Redesigning a minibinder for a phage tail assembly protein

Target, the phage tail assembly protein: MAFVRKKTKVYPWPVEVERPSETIPGEFEKTSFTGKFARLSRSELNKFEDEDEYSALSKILVGWEDVNEEDGTPISFSKTVLKEFAEDTDFVAAVLAAFKKFYANAQVGN

Starting binder: NDDDDEDEDFYYFLLYAIRMIARFMKASKDPQQREYYERQYKLFLQSAQEALYEREQRRKRRERERERERN

A model of the two together, with the target as the first chain:
């Protein structure tokens, strides 16, 4: 059997972003996109301890679909764009929550 | 390269996420947003506790298997 270097697999998974409504007091607005997640390795995990938001997100979120400007123009995934989005704590929290569900689901099987 | 390593990786991710969410909760000026982060914090903490429990159960099974192999 020949040695085969495995590439990191990327999995689509929904990300739901919740924010307080700007127009209806007391309500939350929910939007969603499809995140493309990668599994973490042990060495990547050991580097999480004091990483900033962008560094952490760049390890788990490696692409997306259905992310658009207000006018509907698609925003292509890039590390530069991700760094900008990582300044938004609601976005960061949503990605972390989605990855938790993704990883837990993959571990259980199905 | 086995499932136990991936479980340990997940636990460390959960700890990082817990610290991150706690910072967001403390920095939030909107009470409703803070309440949302508090709920997320509790969910992550519960997941971390479950991950620790599962890791301990696997360790105990391996220890019992080693004892049987020595006999």
């Amino acid at each position: 059997m020949a040695f085969v270097r495995k590439k990191t697999k990327v999995y689509p998974w929904p990300v739901e972003v919740e924010r307080p409504s700007e127009t209806i007091p007391g309500e939350f607005e929910k939007t969603s996109f499809t995140g493309k997640f990668a599994r973490l390795s042990r060495s990547e995990l050991n580097k999480f301890e004091d990483e900033d938001e962008y560094s952490a997100l760049s390890k788990i979120l490696v692409g997306w679909e259905d992310v658009n400007e207000e006018d509907g123009t698609p925003i292509s995934f890039s590390k530069t764009v991700l760094k900008e989005f990582a300044e938004d704590t609601d976005f960061v929290a949503a990605v972390l929550a989605a990855f938790k569900k993704f990883y837990a689901n993959a571990q259980v099987g199905n | 390269n086995d499932d136990d390593d991936e479980d340990e990786d997940f636990y460390y991710f959960l700890l990082y996420a817990i610290r991150m969410i706690a910072r967001f909760m403390k920095a939030s000026k909107d009470p409703q947003q803070r309440e949302y982060y508090e709920r997320q914090y509790k969910l992550f903490l519960q997941s971390a506790q479950e991950a620790l429990y599962e890791r301990e159960q696997r360790r105990k099974r391996r220890e019992r298997e080693r004892e049987r192999e020595r006999n």

All structures and outcomes here are computed rather than measured, and real binding may differ.

Q: Round 1 applies E6Q+Y36H+F44M+S47E to the starting binder, our baseline. E6 forms a salt bridge with target R39, Y36 rests on target E18 and F28, F44 covers target L96, A97 and K100, and S47 grazes that lysine. Where does the variant stand in predicted binding?

A: Behind the baseline. Binder E47 gains a salt bridge to target K100, but Q6 gives one up and M44 keeps only the lysine contact. These losses probably outweigh the gain.

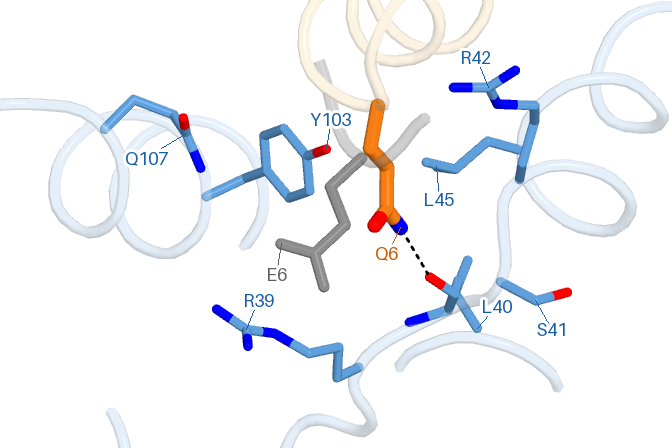
E6Q near target R39, R42 and Y103, with the old side chain gray, the new one orange and target residues blue. In every panel, a dashed line is a polar contact in that particular model; the text goes by what most predictions agree on, which may be fewer bonds.

Q: Round 2 tries D7Y+F13A+Y16L+Q32N. D7 hydrogen-bonds to target Q107, F13 lies on target L96, F99 and K100, Y16 meets target F48, A56 and nearby backbone, and Q32 touches target G26 and F28. Is this predicted to mature affinity?

A: No, predicted affinity erodes. The binder shifts, and the hydrogen bonds from its positions 7, 16 and 32 disappear. Smaller side chains at 13 and 16 probably fill the greasy target surface less well.

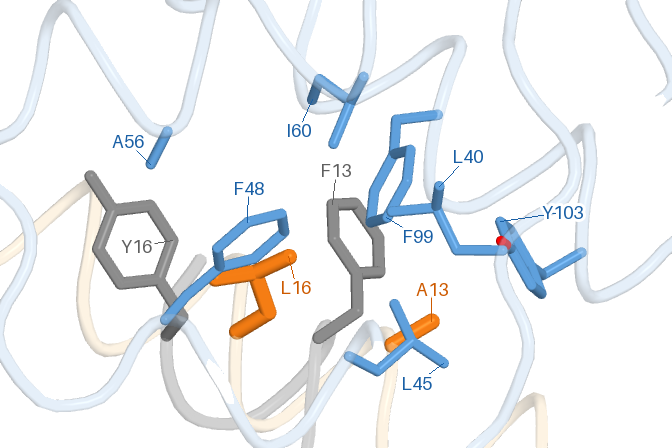
Y16L and F13A near target L45, F48 and F99.

Q: Round 3 tries E8A+D9L+F13L+S47N. E8 brushes target R42, D9 leans on target R42 and L45, F13 covers the patch around target F99, and S47 grazes target K100. Is this expected to be a worse binder?

A: Yes, far worse, with no reliable placement on the target. Losing the ring of binder F13 is one possible cause among four.

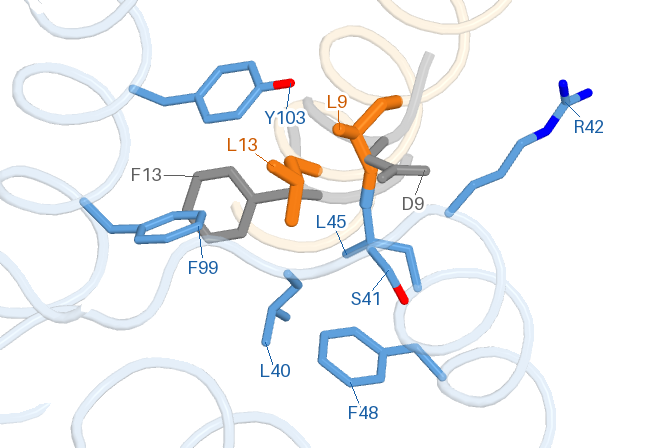
F13L and D9L near target R42, L45 and F99.

Q: Round 4 tries D3Y+M20I+F24Y+Q33R. D3 has no lasting contact, M20 touches target E53 and L96, F24 sits against target E53, T89, V92 and A93, and Q33 hydrogen-bonds to target D90. How does predicted binding compare with the baseline?

A: It comes out ahead, and all four changes are kept. Binder Y24 adds a hydrogen bond to target E53, while R33 forms a salt bridge with target D90 despite nearing the target's positive R19. I20 keeps the old contacts and Y3 stays free. Better pairing with the two acids may explain the gain.

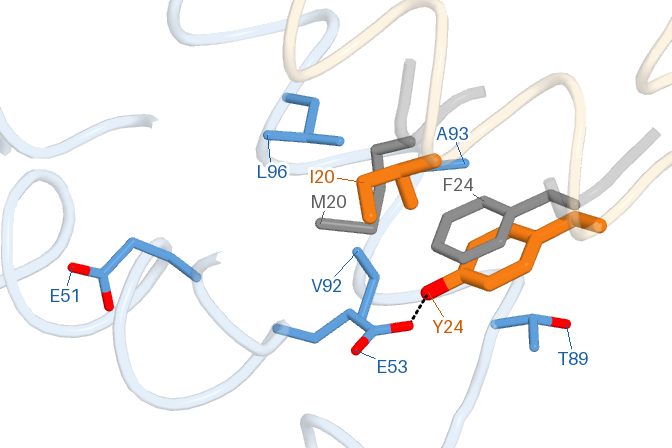
F24Y and M20I near target E53, T89, V92 and L96.

Q: Round 5 tries D9I+Y36F. D9 lies against target R42 and L45, and Y36 against target E18 and F28. Would this count as affinity maturation in the prediction?

A: Yes, predicted affinity rises, and both changes join the baseline. Binder I9 additionally reaches target L40 and Y103, while F36 keeps the same partners. Isoleucine probably suits this largely hydrophobic spot better than a charged group, though neither change is tested alone.

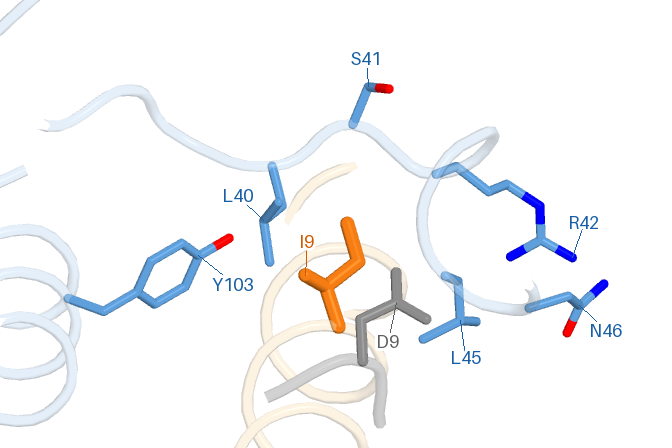
D9I near target L40, R42, L45 and Y103.

Q: Round 6 tries F10M+Y16Q+A17G+I20V. F10 touches target K100, Y103 and Q107, Y16 sits by target F48, and A17 and I20 both meet target L96. Does the modelled binder get worse?

A: Yes, by a large margin, and no dependable complex emerges. Removing two rings and trimming two other side chains plausibly strips away too much packing, and glycine can weaken a helix.

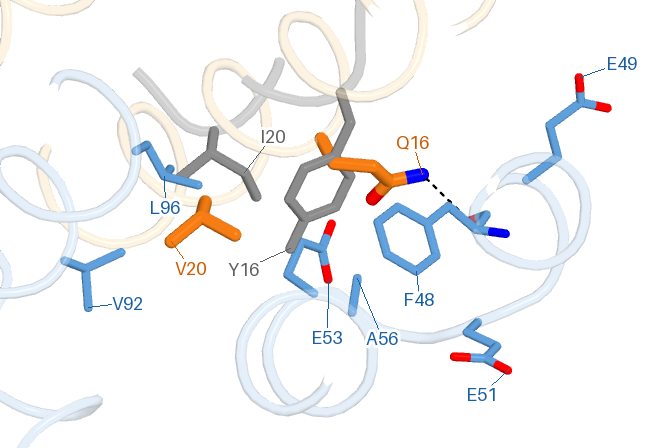
Y16Q and I20V near target F48, E53 and L96.

Q: Round 7 tries L14R+A17W+I20K+F36Y. L14 touches target K100, A17 and I20 flank target L96, and F36 rests on target E18 and F28. Where does this fall in expected binding?

A: Far behind the baseline, without a trustworthy binding position. Tryptophan may crowd target L96, and the new positive charges may sit poorly beside that leucine and target K100.

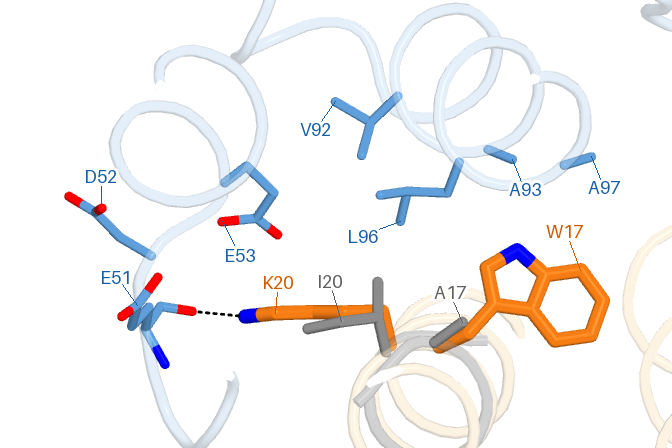
I20K and A17W near target E53, A93 and L96.

Q: Round 8 tries D5S+E6K+F13M+I20M. D5 and E6 pair with target R42 and R39 respectively, F13 spans target F48, L96, F99 and K100, and I20 meets target E53 and L96. Does computed affinity mature?

A: No, it erodes sharply, and the binder's placement is uncertain. Methionine at 20 was tolerated at the start, so suspicion falls more on removing the two acids and the ring.

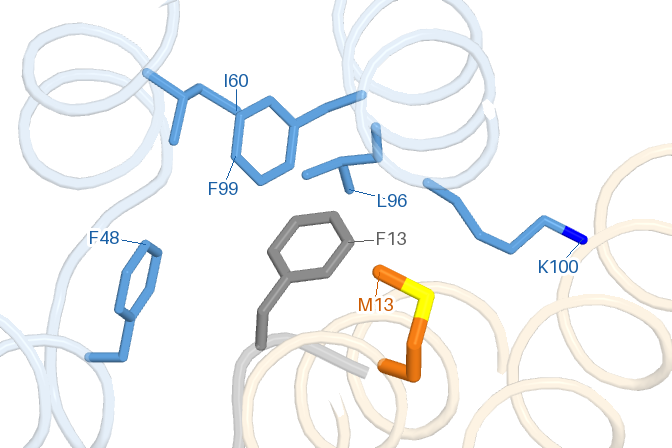
F13M near target F48, L96 and F99, with the variant laid onto the earlier design's pose.

Q: Round 9 tries Y24L+F44Y. Y24 hydrogen-bonds to target E53 and touches target T89 and V92, while F44 covers target L96, A97 and K100. Is binding predicted to worsen?

A: Yes, greatly. Binder L24 keeps its neighbours but cannot make the hydrogen bond. Y44 bonds to target backbone yet stops packing against target L96 and A97, suggesting that a hydroxyl is a poor trade here.

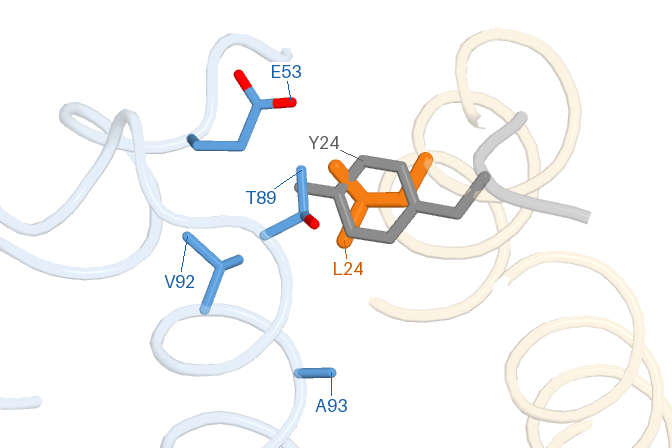
Y24L near target E53, T89 and V92.

Q: Round 10 tries Q32L+S47A+R59K+E63A. Q32 rests on target G26 and F28, S47 now hydrogen-bonds to target K100, and the other two make no lasting contact. Where does modelled binding land?

A: About level with the baseline, which stays. Binder L32 touches the same loop and strand, and A47 loses the hydrogen bond, which therefore seems dispensable.

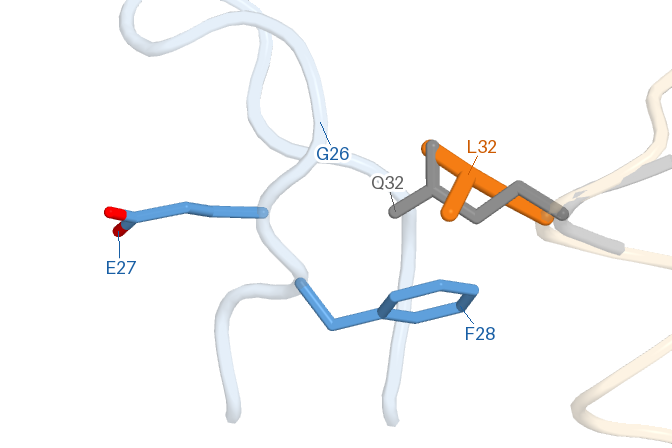
Q32L near target G26, E27 and F28.

Q: Round 11 tries Y3R+E6K+E8M+F36E. Y3 skims target N110, E6 and E8 form salt bridges with target R39 and R42 respectively, and F36 lies on target E18 and F28. Should we expect affinity to mature?

A: No, predicted affinity drops steeply. Both salt bridges vanish, binder K6 approaches the positive target R39, and binder E36 approaches the negative target E18. Repulsion likely adds to the lost attraction.

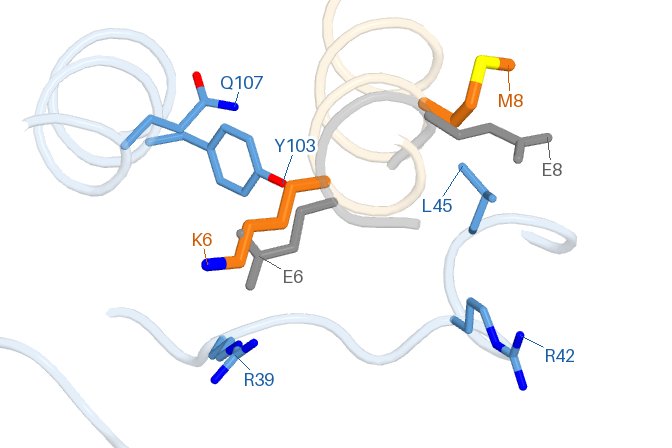
E6K and E8M near target R39, R42 and L45.

Q: Round 12 tries L14Q+I21K+Y37L+Q40M. L14 touches target K100, I21 touches target A93, Y37 hydrogen-bonds to target T89 and D90, and Q40 grazes target A97. Is the result a poorer binder in the prediction?

A: Yes, much poorer, with no convincing arrangement on the target. Polar side chains at binder positions 14 and 21 may spoil hydrophobic packing, although no single change can be blamed.

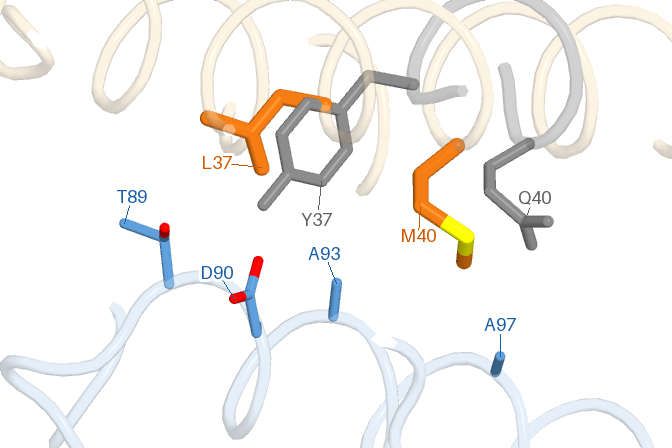
Y37L and Q40M near target T89, D90, A93 and A97.

Q: Round 13 tries F10L+L14M+R19K+R23Y. F10 and L14 lean on target K100, R19 hydrogen-bonds to the backbone of target E49, and R23 pairs with target E53. How does it place in computed binding?

A: Far behind the baseline, and where it would sit is unclear. Tyrosine cannot replace the salt bridge, and losing the ring at binder position 10 may add to the cost.

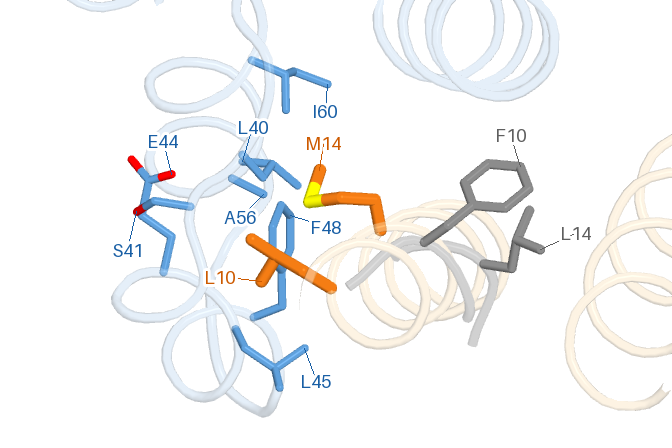
F10L and L14M with target L40, L45 and F48, the variant laid onto the earlier design's pose.

Q: Round 14 tries Q32L+Y37F. Q32 contacts target G26 and F28, and Y37 hydrogen-bonds to target T89 and D90. Is this predicted to be an affinity-maturing pair?

A: No, predicted affinity stays roughly flat, and neither change is kept. Binder L32 retains its partners, while F37 loses the hydrogen bonds but settles against target T89. The ring appears sufficient there.

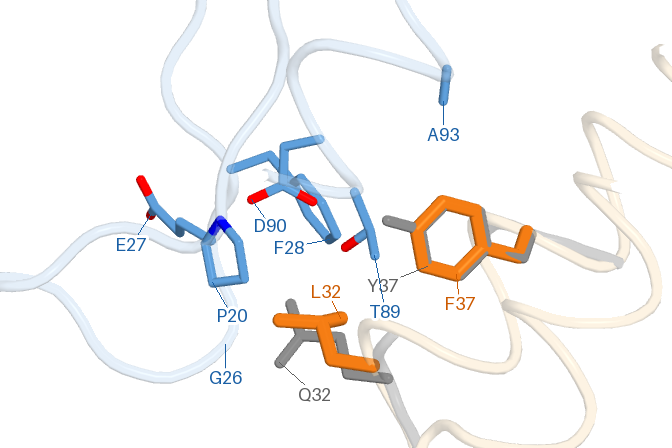
Q32L and Y37F near target G26, F28, T89 and D90.

Q: Round 15 tries Y3S+Y24L+Q32T+F44I. Y3 skims target N110, Y24 bonds to target E53, Q32 touches target G26 and F28, and F44 covers target L96, A97 and K100. Is binding expected to suffer?

A: Yes, severely. Binder L24 loses touch with target E53, and I44 only grazes target K100. As in round 9, positions 24 and 44 change together, so their costs cannot be separated.

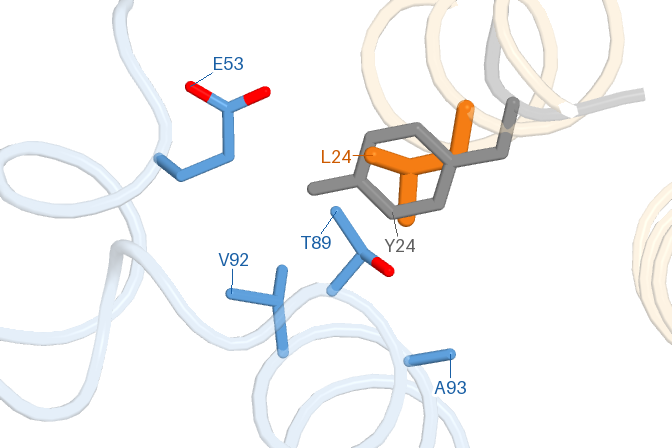
Y24L near target E53, T89, V92 and A93.

Q: Round 16 tries Y37F+E54R. Y37 bonds to target T89 and D90, while E54 has no stable partner. Where does predicted binding stand?

A: Roughly level, so the baseline remains. Binder F37 again rests on target T89, and R54 merely brushes target Q107. This supports the idea that the hydroxyl at 37 is optional.

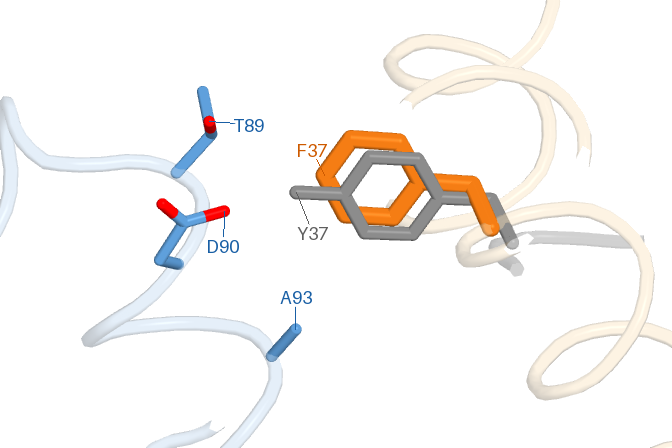
Y37F near target T89, D90 and A93.

Q: Round 17 tries F13G+F44Y. F13 spans target F48, L96, F99 and K100, and F44 lies on target L96, A97 and K100. Does modelled affinity mature?

A: No, it erodes heavily. Binder G13 hardly reaches the target, and Y44 gains a backbone hydrogen bond but leaves target L96. Emptying the space filled by F13 is a likely contributor.

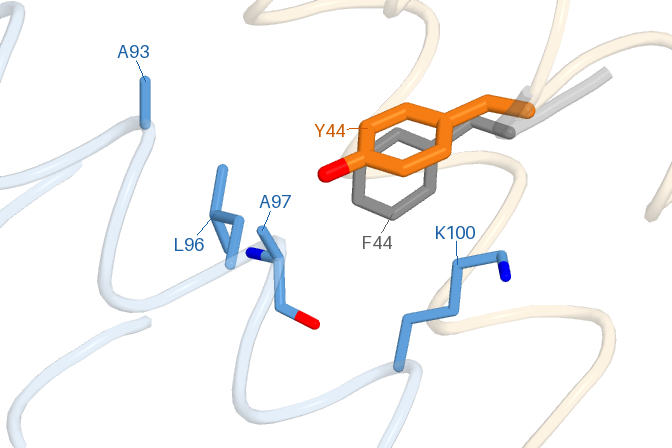
F44Y near target L96, A97 and K100.

The best design comes from round 5. It carries D3Y+D9I+M20I+F24Y+Q33R+Y36F and is predicted to bind better than the start, with a confidently modelled interface.

Final binder: NDYDDEDEIFYYFLLYAIRIIARYMKASKDPQRREFYERQYKLFLQSAQEALYEREQRRKRRERERERERN

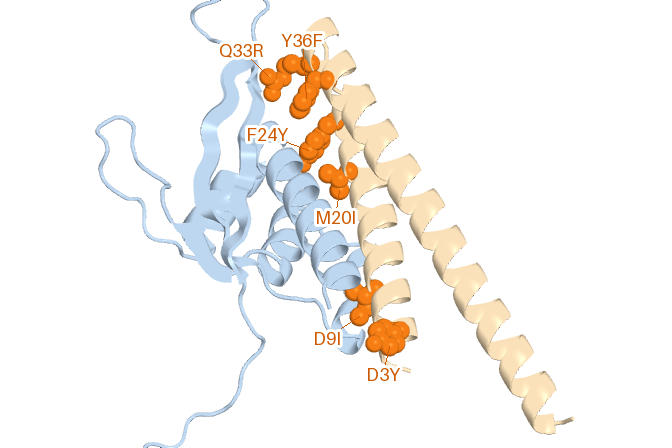
The final complex, with the target pale blue, the binder pale orange and side chains that differ from the start as orange spheres.

The predictions favor a hydrophobic core against target L45, F48, L96, F99 and Y103, supplied by binder I9, F10, F13, Y16, I20 and F44, with a small residue at 17. Every variant replacing F13 or F44 fares worse, though always alongside other changes.

Around that core, they favor binder acids at 5, 6 and 8 facing target R39 and R42, binder R23 and Y24 facing target E53, and binder R33 facing target D90. Phenylalanine suits binder position 36, while 37 accepts tyrosine or phenylalanine, 32 tolerates leucine and 47 tolerates alanine. The predictions weigh against shrinking the core rings, putting charges into hydrophobic contacts, and setting like charges opposite target R39 or E18.